Substitutions in a nanobody against an Agrobacterium multi-ubiquitin domain-containing protein

Target, from the multi-ubiquitin domain-containing protein: MEIIDVNRNGQSPDGETYDQVAAPYPVEMGYMVNVAVKLRYPNGKLRNGNKVMITPKGMEFFQREMPLSIRNTTGGAQ

Starting nanobody (VHH): EVQLVESGGGLVQAGGSLRLSCVASGIGANLDFMAWYRQPPGNERDWVATIFYGLTLYADSVKGRFTVSRDNAKNTLYLQMNSLEPEDTATYYCWDRDSKIWGQGTLVTVSS

The predicted pose of the binder on its target:
Amino acid sequence: MEIIDVNRNGQSPDGETYDQVAAPYPVEMGYMVNVAVKLRYPNGKLRNGNKVMITPKGMEFFQREMPLSIRNTTGGAQ
Amino acid sequence: EVQLVESGGGLVQAGGSLRLSCVASGIGANLDFMAWYRQPPGNERDWVATIFYGLTLYADSVKGRFTVSRDNAKNTLYLQMNSLEPEDTATYYCWDRDSKIWGQGTLVTVSS
């Protein structure tokens, strides 16, 4: 299980709070998954969190559907 | 039947900020899968950022400086642009995946 260090407000350095879940549609289609994580606060306490991750299927769909291939711009999706 | 209207462009000094808006209207309009592109003067349209069912994805050149958000109540997609550079000068377009419609674009000019 991944452990993510957060500040007093529950935010990682990039501002993410890990408190949202993926919507049902992208999960049902196999585009996204919910991954349980632990949030480590400055006082050492651990709390439950959720990480929404795009799957390989979701990434392929995203790239295929874009109107001007992002492959041509080499920007890449994450 | 979907229409997209961008706004918020203008002239700004390097290092400045702008927030662009894209208002989606029409039957079936939603903000689930939409993108921002930009076209620098004399160049092709380049990908900037996408909202993909709640996830946001960014081109490397704008990552950390630009942020996509949405307000579903207003059917509006936003692009917050910070730390603007002259190379960010372009006409910015929003695009909707479901309708495959582009907006008319809004011009951003970043002066040095």

The site centred on a hydrophobic helical patch of the target, Phe61 and Phe62, with Glu65 alongside. Around it lay target Tyr25 and Pro26, the strand residues Met32, Val52 and Ile54, and a loop beginning at Met66. The nanobody met the helical patch with all three CDRs, the strands with CDR2, and the loop largely with its framework. Numbering is sequential along each chain rather than by an antibody scheme. All structures and binding outcomes here were computed, not measured.

Trial 1, T50F/Y58T/W95K, had a strongly unfavorable predicted effect on binding. Binder Thr50 had touched target Phe62 and Met66, whereas Phe50 met Met59 and Phe62. Lys95 kept target Met66 but lost the tryptophan's contact with Pro67, and position 58 gave up a marginal touch on Gly75 and Gly76. The binder shifted, perhaps because of added bulk or a charge on a nonpolar surface.

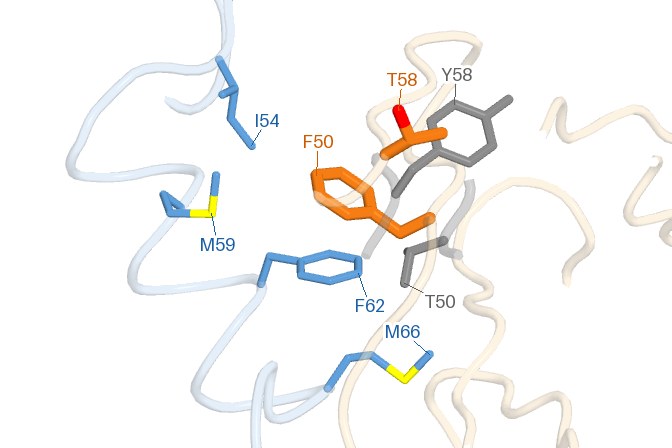
T50F and Y58T near target Ile54, Met59, Phe62 and Met66, with old side chains gray, new ones orange and target residues blue. Here and below, any dashes link polar atoms that lie close in one sampled model; the text counts only contacts that most of the models share.

In trial 2, what F33W/Y58D did to predicted binding was leave it about the same. Binder Trp33 covered target Phe61, Phe62, Glu65 and Met66 just as Phe33 had, and Asp58 made no lasting contact. Position 33 apparently had room for a larger aromatic ring. The starting design remained the incumbent.

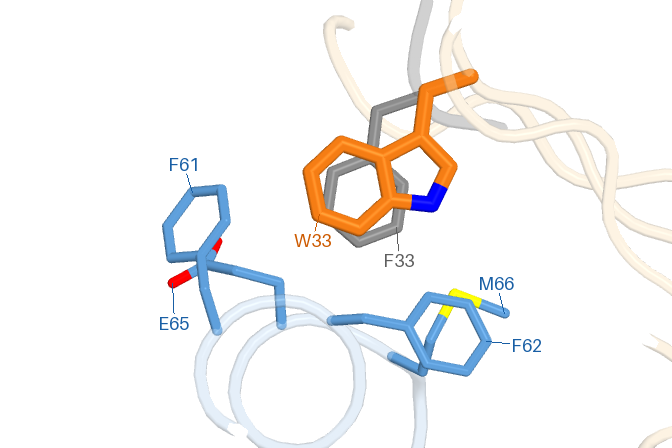
F33W beside target Phe61, Phe62, Glu65 and Met66.

In trial 3, incorporating T50S/Y53Q/A59V reduced predicted affinity. Binder Ser50, lacking threonine's methyl group, kept target Phe62 but lost Met66. Gln53 kept target Pro26 but lost Tyr25. Val59 newly reached target Asn72, which seemingly did not make up for the thinner hydrophobic packing.

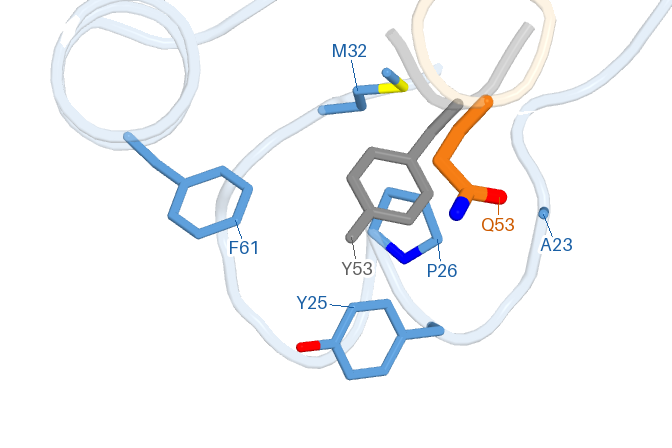
Y53Q near target Tyr25, Pro26 and Met32.

In trial 4, the Y58S/W95M variant's modelled grip was looser than the incumbent's. Binder Ser58 had no stable partner, and Met95 touched only target Met66, where Trp95 had also covered Pro67. The binder moved, and its Tyr37 left target Leu68. Aromatic rings stack well on proline, which may explain why neither methionine nor lysine at 95 held that contact.

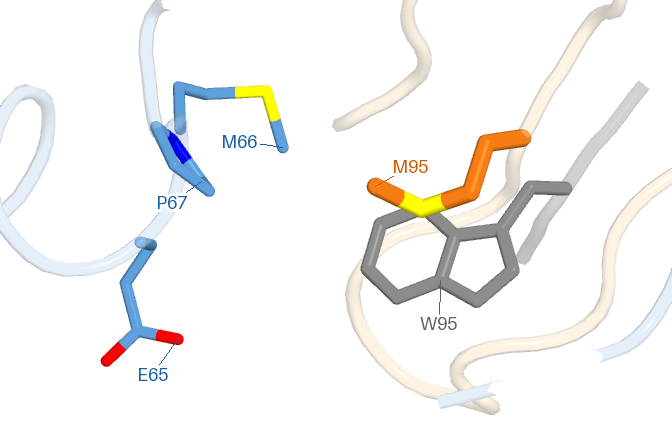
W95M beside target Glu65, Met66 and Pro67.

Trial 5 put F52M/R97S on the target, and the prediction was a large impairment. Binder Met52 retained target Met32, Ile54 and Phe62 but lost the phenylalanine's contacts with Tyr31 and Phe61. Ser97 replaced neither the arginine's salt bridge to target Glu65 nor its contact with Phe61, and the binder settled differently. Either loss could have been responsible.

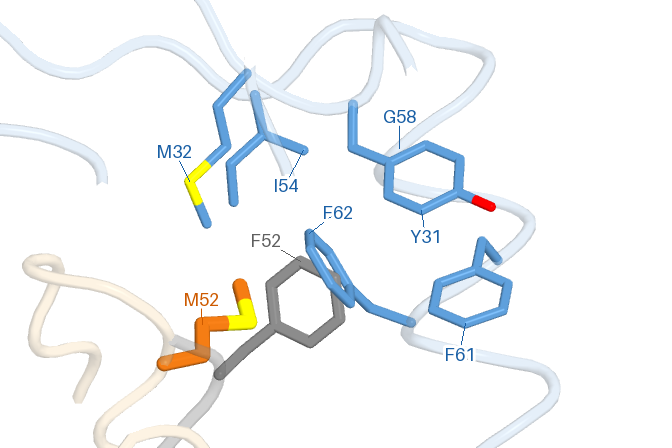
F52M among target Tyr31, Met32, Ile54, Phe61 and Phe62.

In trial 6, L57F/Y58N/K100T rendered the nanobody a stronger predicted binder. Its Leu57 had touched only target Phe62, while Phe57 spanned Ile54, Met59 and Phe62. Asn58 and Thr100 made no lasting contacts, replacing residues that had only grazed the target. The ring's wider hydrophobic reach was a plausible cause, though it was not tested alone. All three substitutions were carried forward in the new incumbent.

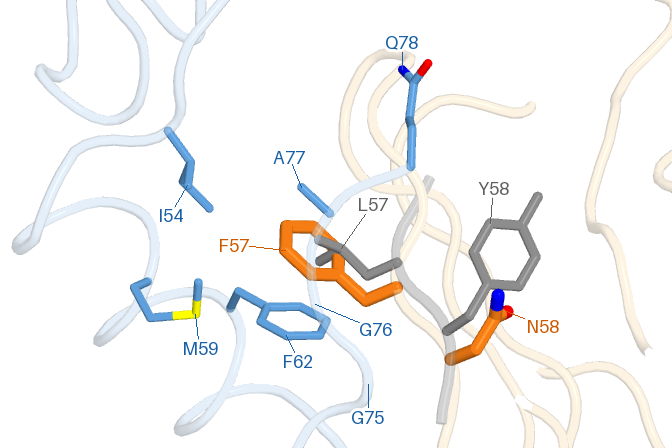
L57F and Y58N with target Ile54, Met59, Phe62, Gly75 and Gly76.

Trial 7, Y53L/L55F, had a favorable computed effect on binding. Binder Leu53 kept the tyrosine's contacts with target Tyr25 and Pro26 but lost Met32. Phe55 held target Met32, Val52 and Ile54, as leucine had, and added Gln20. In a shifted pose, binder Phe52 reached target Tyr25 and Pro26, and binder Thr56 formed a backbone hydrogen bond to Gln20. The gain may have come from this reseating of CDR2 as a whole. The variant became the incumbent.

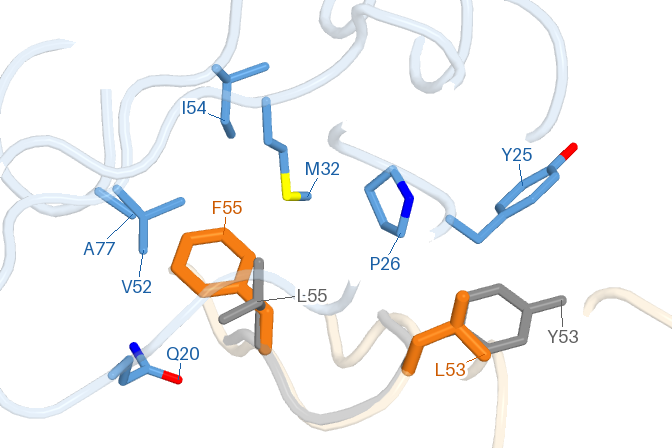
L55F and Y53L, with the old binder laid onto the new pose, near target Gln20, Tyr25, Pro26, Met32 and Val52.

In trial 8, what F55L/F57V/R97Y did to predicted binding was weaken it severely. It removed the binder rings that had covered the target strands and Phe62, along with the arginine's salt bridge and hydrogen bond to target Glu65. The variant could not be placed reliably, so its new contacts were unknown.

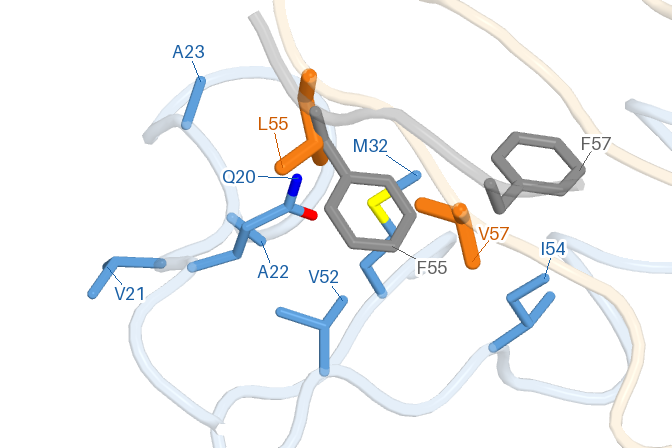
F55L and F57V near target Gln20, Met32, Val52 and Ile54.

In trial 9, incorporating F52I/L53Y/F57I sharply reduced expected affinity, and no trustworthy complex emerged. Binder Phe52 had joined target Tyr25 and Pro26 to Phe61 and Phe62, while Phe57 had rested on Ile54 and Phe62. Since earlier incumbents had accommodated Tyr53, exchanging flat rings for branched isoleucines was the likelier problem.

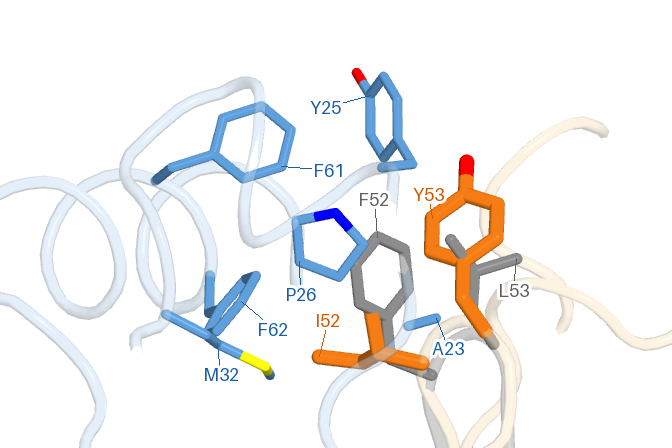
F52I and L53Y near target Tyr25, Pro26, Phe61 and Phe62.

In trial 10, the F55W/F57W variant's predicted hold on the target was looser than before. Both tryptophans kept the phenylalanines' partners, with Trp55 adding target Phe62 and Trp57 adding Met59. Binder Phe52 meanwhile traded target Tyr25 for Met32. The contacts did not readily explain the decline, although crowding within CDR2 was possible.

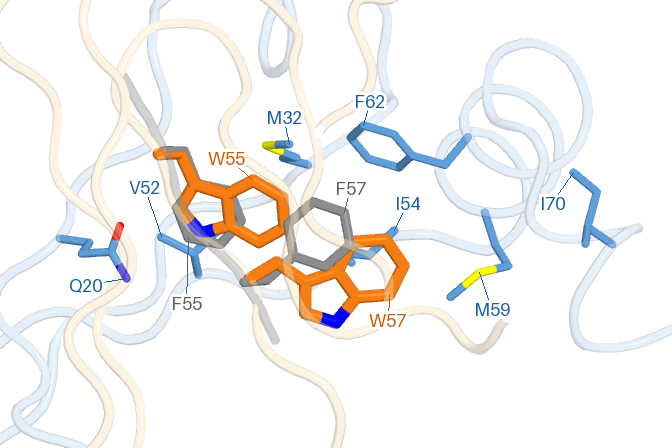
F55W and F57W among target Gln20, Met32, Ile54, Met59 and Phe62.

Trial 11 set F33V/F55I/A59T against the target, with a major impairment predicted. Binder Phe33 had covered the target's helical patch, Phe55 had covered the strands, and Ala59 had just brushed target Asn72. No dependable pose was found. Valine and isoleucine may have been too small to stand in for both rings at once.

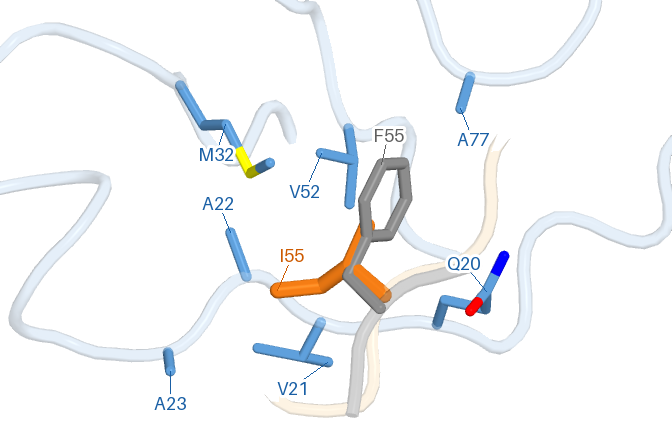
F55I, with the variant laid onto the earlier design's pose, near target Gln20, Met32 and Val52.

In trial 12, G54D/F55Y/R97K rendered the binder far less potent in the prediction and left its position uncertain. Binder Gly54 had only skimmed target Gln20, but aspartate could have restricted the turn in CDR2. Tyr55 added a hydroxyl to a ring that had faced mostly nonpolar strand residues. Lys97 kept the charge suited to target Glu65 but lacked arginine's broad hydrogen-bonding group. These effects could not be separated.

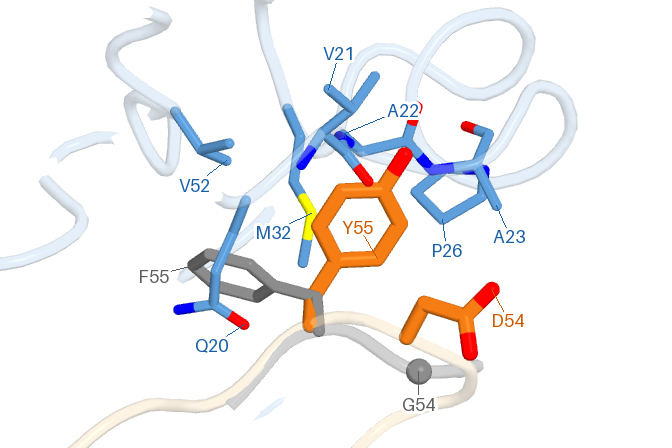
F55Y and G54D, overlaid on the earlier design's pose, near target Gln20, Ala23, Met32 and Val52.

Trial 13, F33Q/L53F, was highly unfavorable for modelled binding and gave no reliable pose. Glutamine put a polar amide where binder Phe33 had lain against target Phe61, Phe62, Glu65 and Met66. Phe53 enlarged the side chain that had faced target Tyr25 and Pro26. As in trial 11, the result was consistent with a need for a ring at 33, without isolating it.

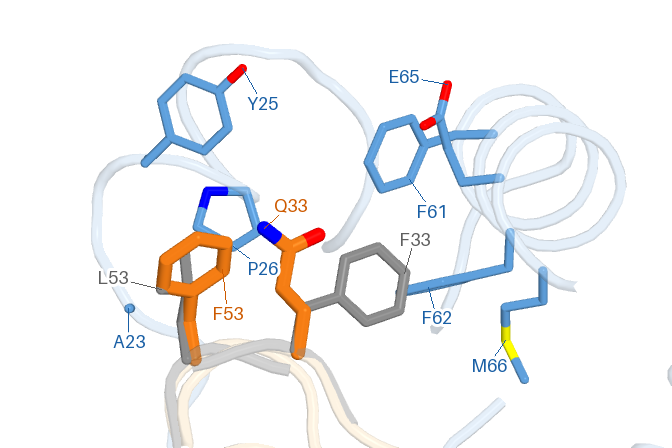
L53F and F33Q, overlaid on the earlier design's pose, with target Tyr25, Pro26, Phe61, Phe62 and Met66.

In trial 14, what F52L/F55A/F57L did to computed binding was weaken it greatly. The binder's three phenylalanines had together covered a surface running from target Tyr25 across the strands to Phe62. With smaller aliphatic side chains there was no convincing placement, suggesting that hydrophobicity without the right size and shape was insufficient.

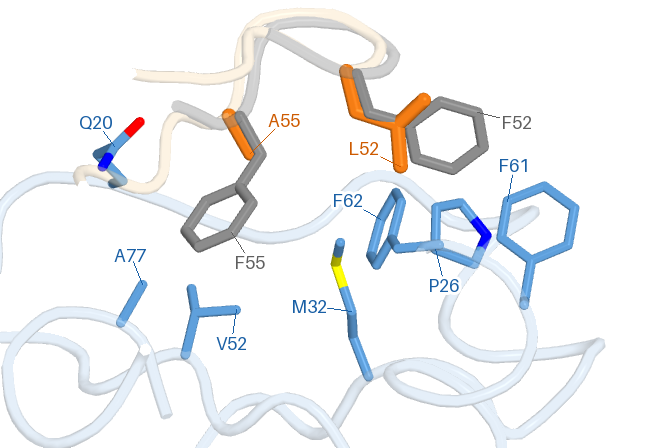
F52L and F55A, overlaid on the earlier design's pose, with target Pro26, Met32, Val52, Phe61 and Phe62.

In trial 15, incorporating L53E/F55I lowered predicted affinity. Binder Glu53 still touched target Tyr25 and Pro26, but brought a charge to a surface that leucine had covered. Ile55 kept target Gln20, Met32 and Val52, gained Ala22 and lost Ile54. The cost may have lain in partly burying a carboxylate, in poorer coverage of the strands, or in both.

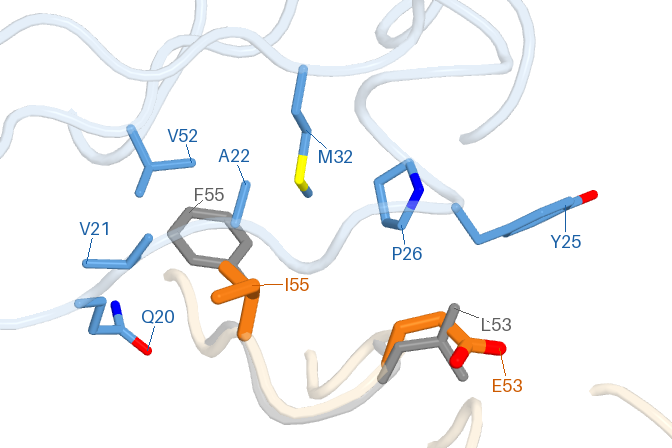
F55I and L53E near target Gln20, Ala22, Tyr25, Pro26, Met32 and Val52.

In trial 16, the A35Y/F55W variant's expected grip was much looser than the incumbent's, and its pose was unresolved. Binder Ala35 had lightly touched target Met66, and Phe55 had sat on the strands. Trp55 had still allowed a defined complex in trial 10, so suspicion fell on the bulky tyrosine, which may not have fitted in alanine's space.

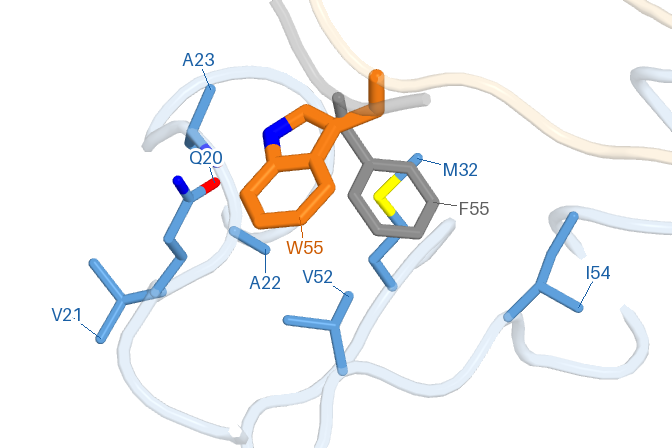
F55W near target Gln20, Met32, Val52 and Ile54.

The best design overall was the incumbent from trial 7. It carried Y53L/L55F/L57F/Y58N/K100T and was predicted to bind better than the start, with a confidently modelled interface.

Final nanobody: EVQLVESGGGLVQAGGSLRLSCVASGIGANLDFMAWYRQPPGNERDWVATIFLGFTFNADSVKGRFTVSRDNAKNTLYLQMNSLEPEDTATYYCWDRDSTIWGQGTLVTVSS

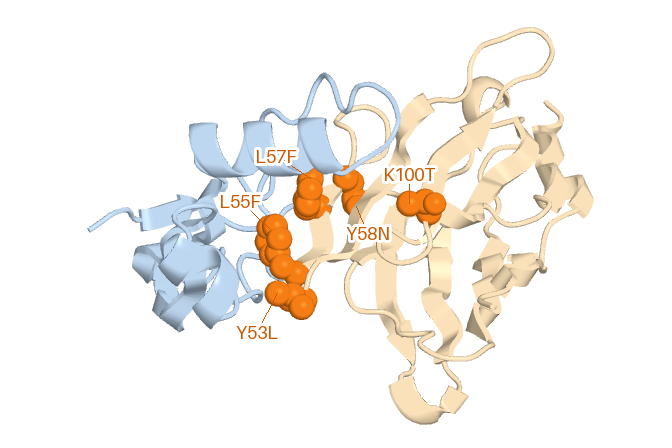
The whole final complex, with the target pale blue, the binder pale orange and side chains that differ from the start as orange spheres.

Against this target, the predictions favored a broad aromatic face, though every substitution was tried in combination and single-position preferences remain inferences. Binder Phe52, Phe55 and Phe57 carried the CDR2 interface across the target's helices and strands. Phenylalanine appeared the best size: variants that replaced these rings with aliphatic residues, or those at 55 and 57 with tryptophan, all fell behind. Binder position 33 accepted phenylalanine or tryptophan over target Phe61 and Phe62, and leucine at 53 suited target Tyr25 and Pro26.

The predictions also favored keeping binder Trp95 against target Met66 and Pro67, and binder Arg97 paired with target Glu65. Framework Tyr37, Arg45 and Trp47 lined the target loop but were never varied, while binder positions 58 and 100 needed no steady contact. The changes to avoid were removing the interface rings or Arg97, placing a charge at binder positions 53, 54 or 95, and putting bulky aromatics at the binder's small positions 35 and 50.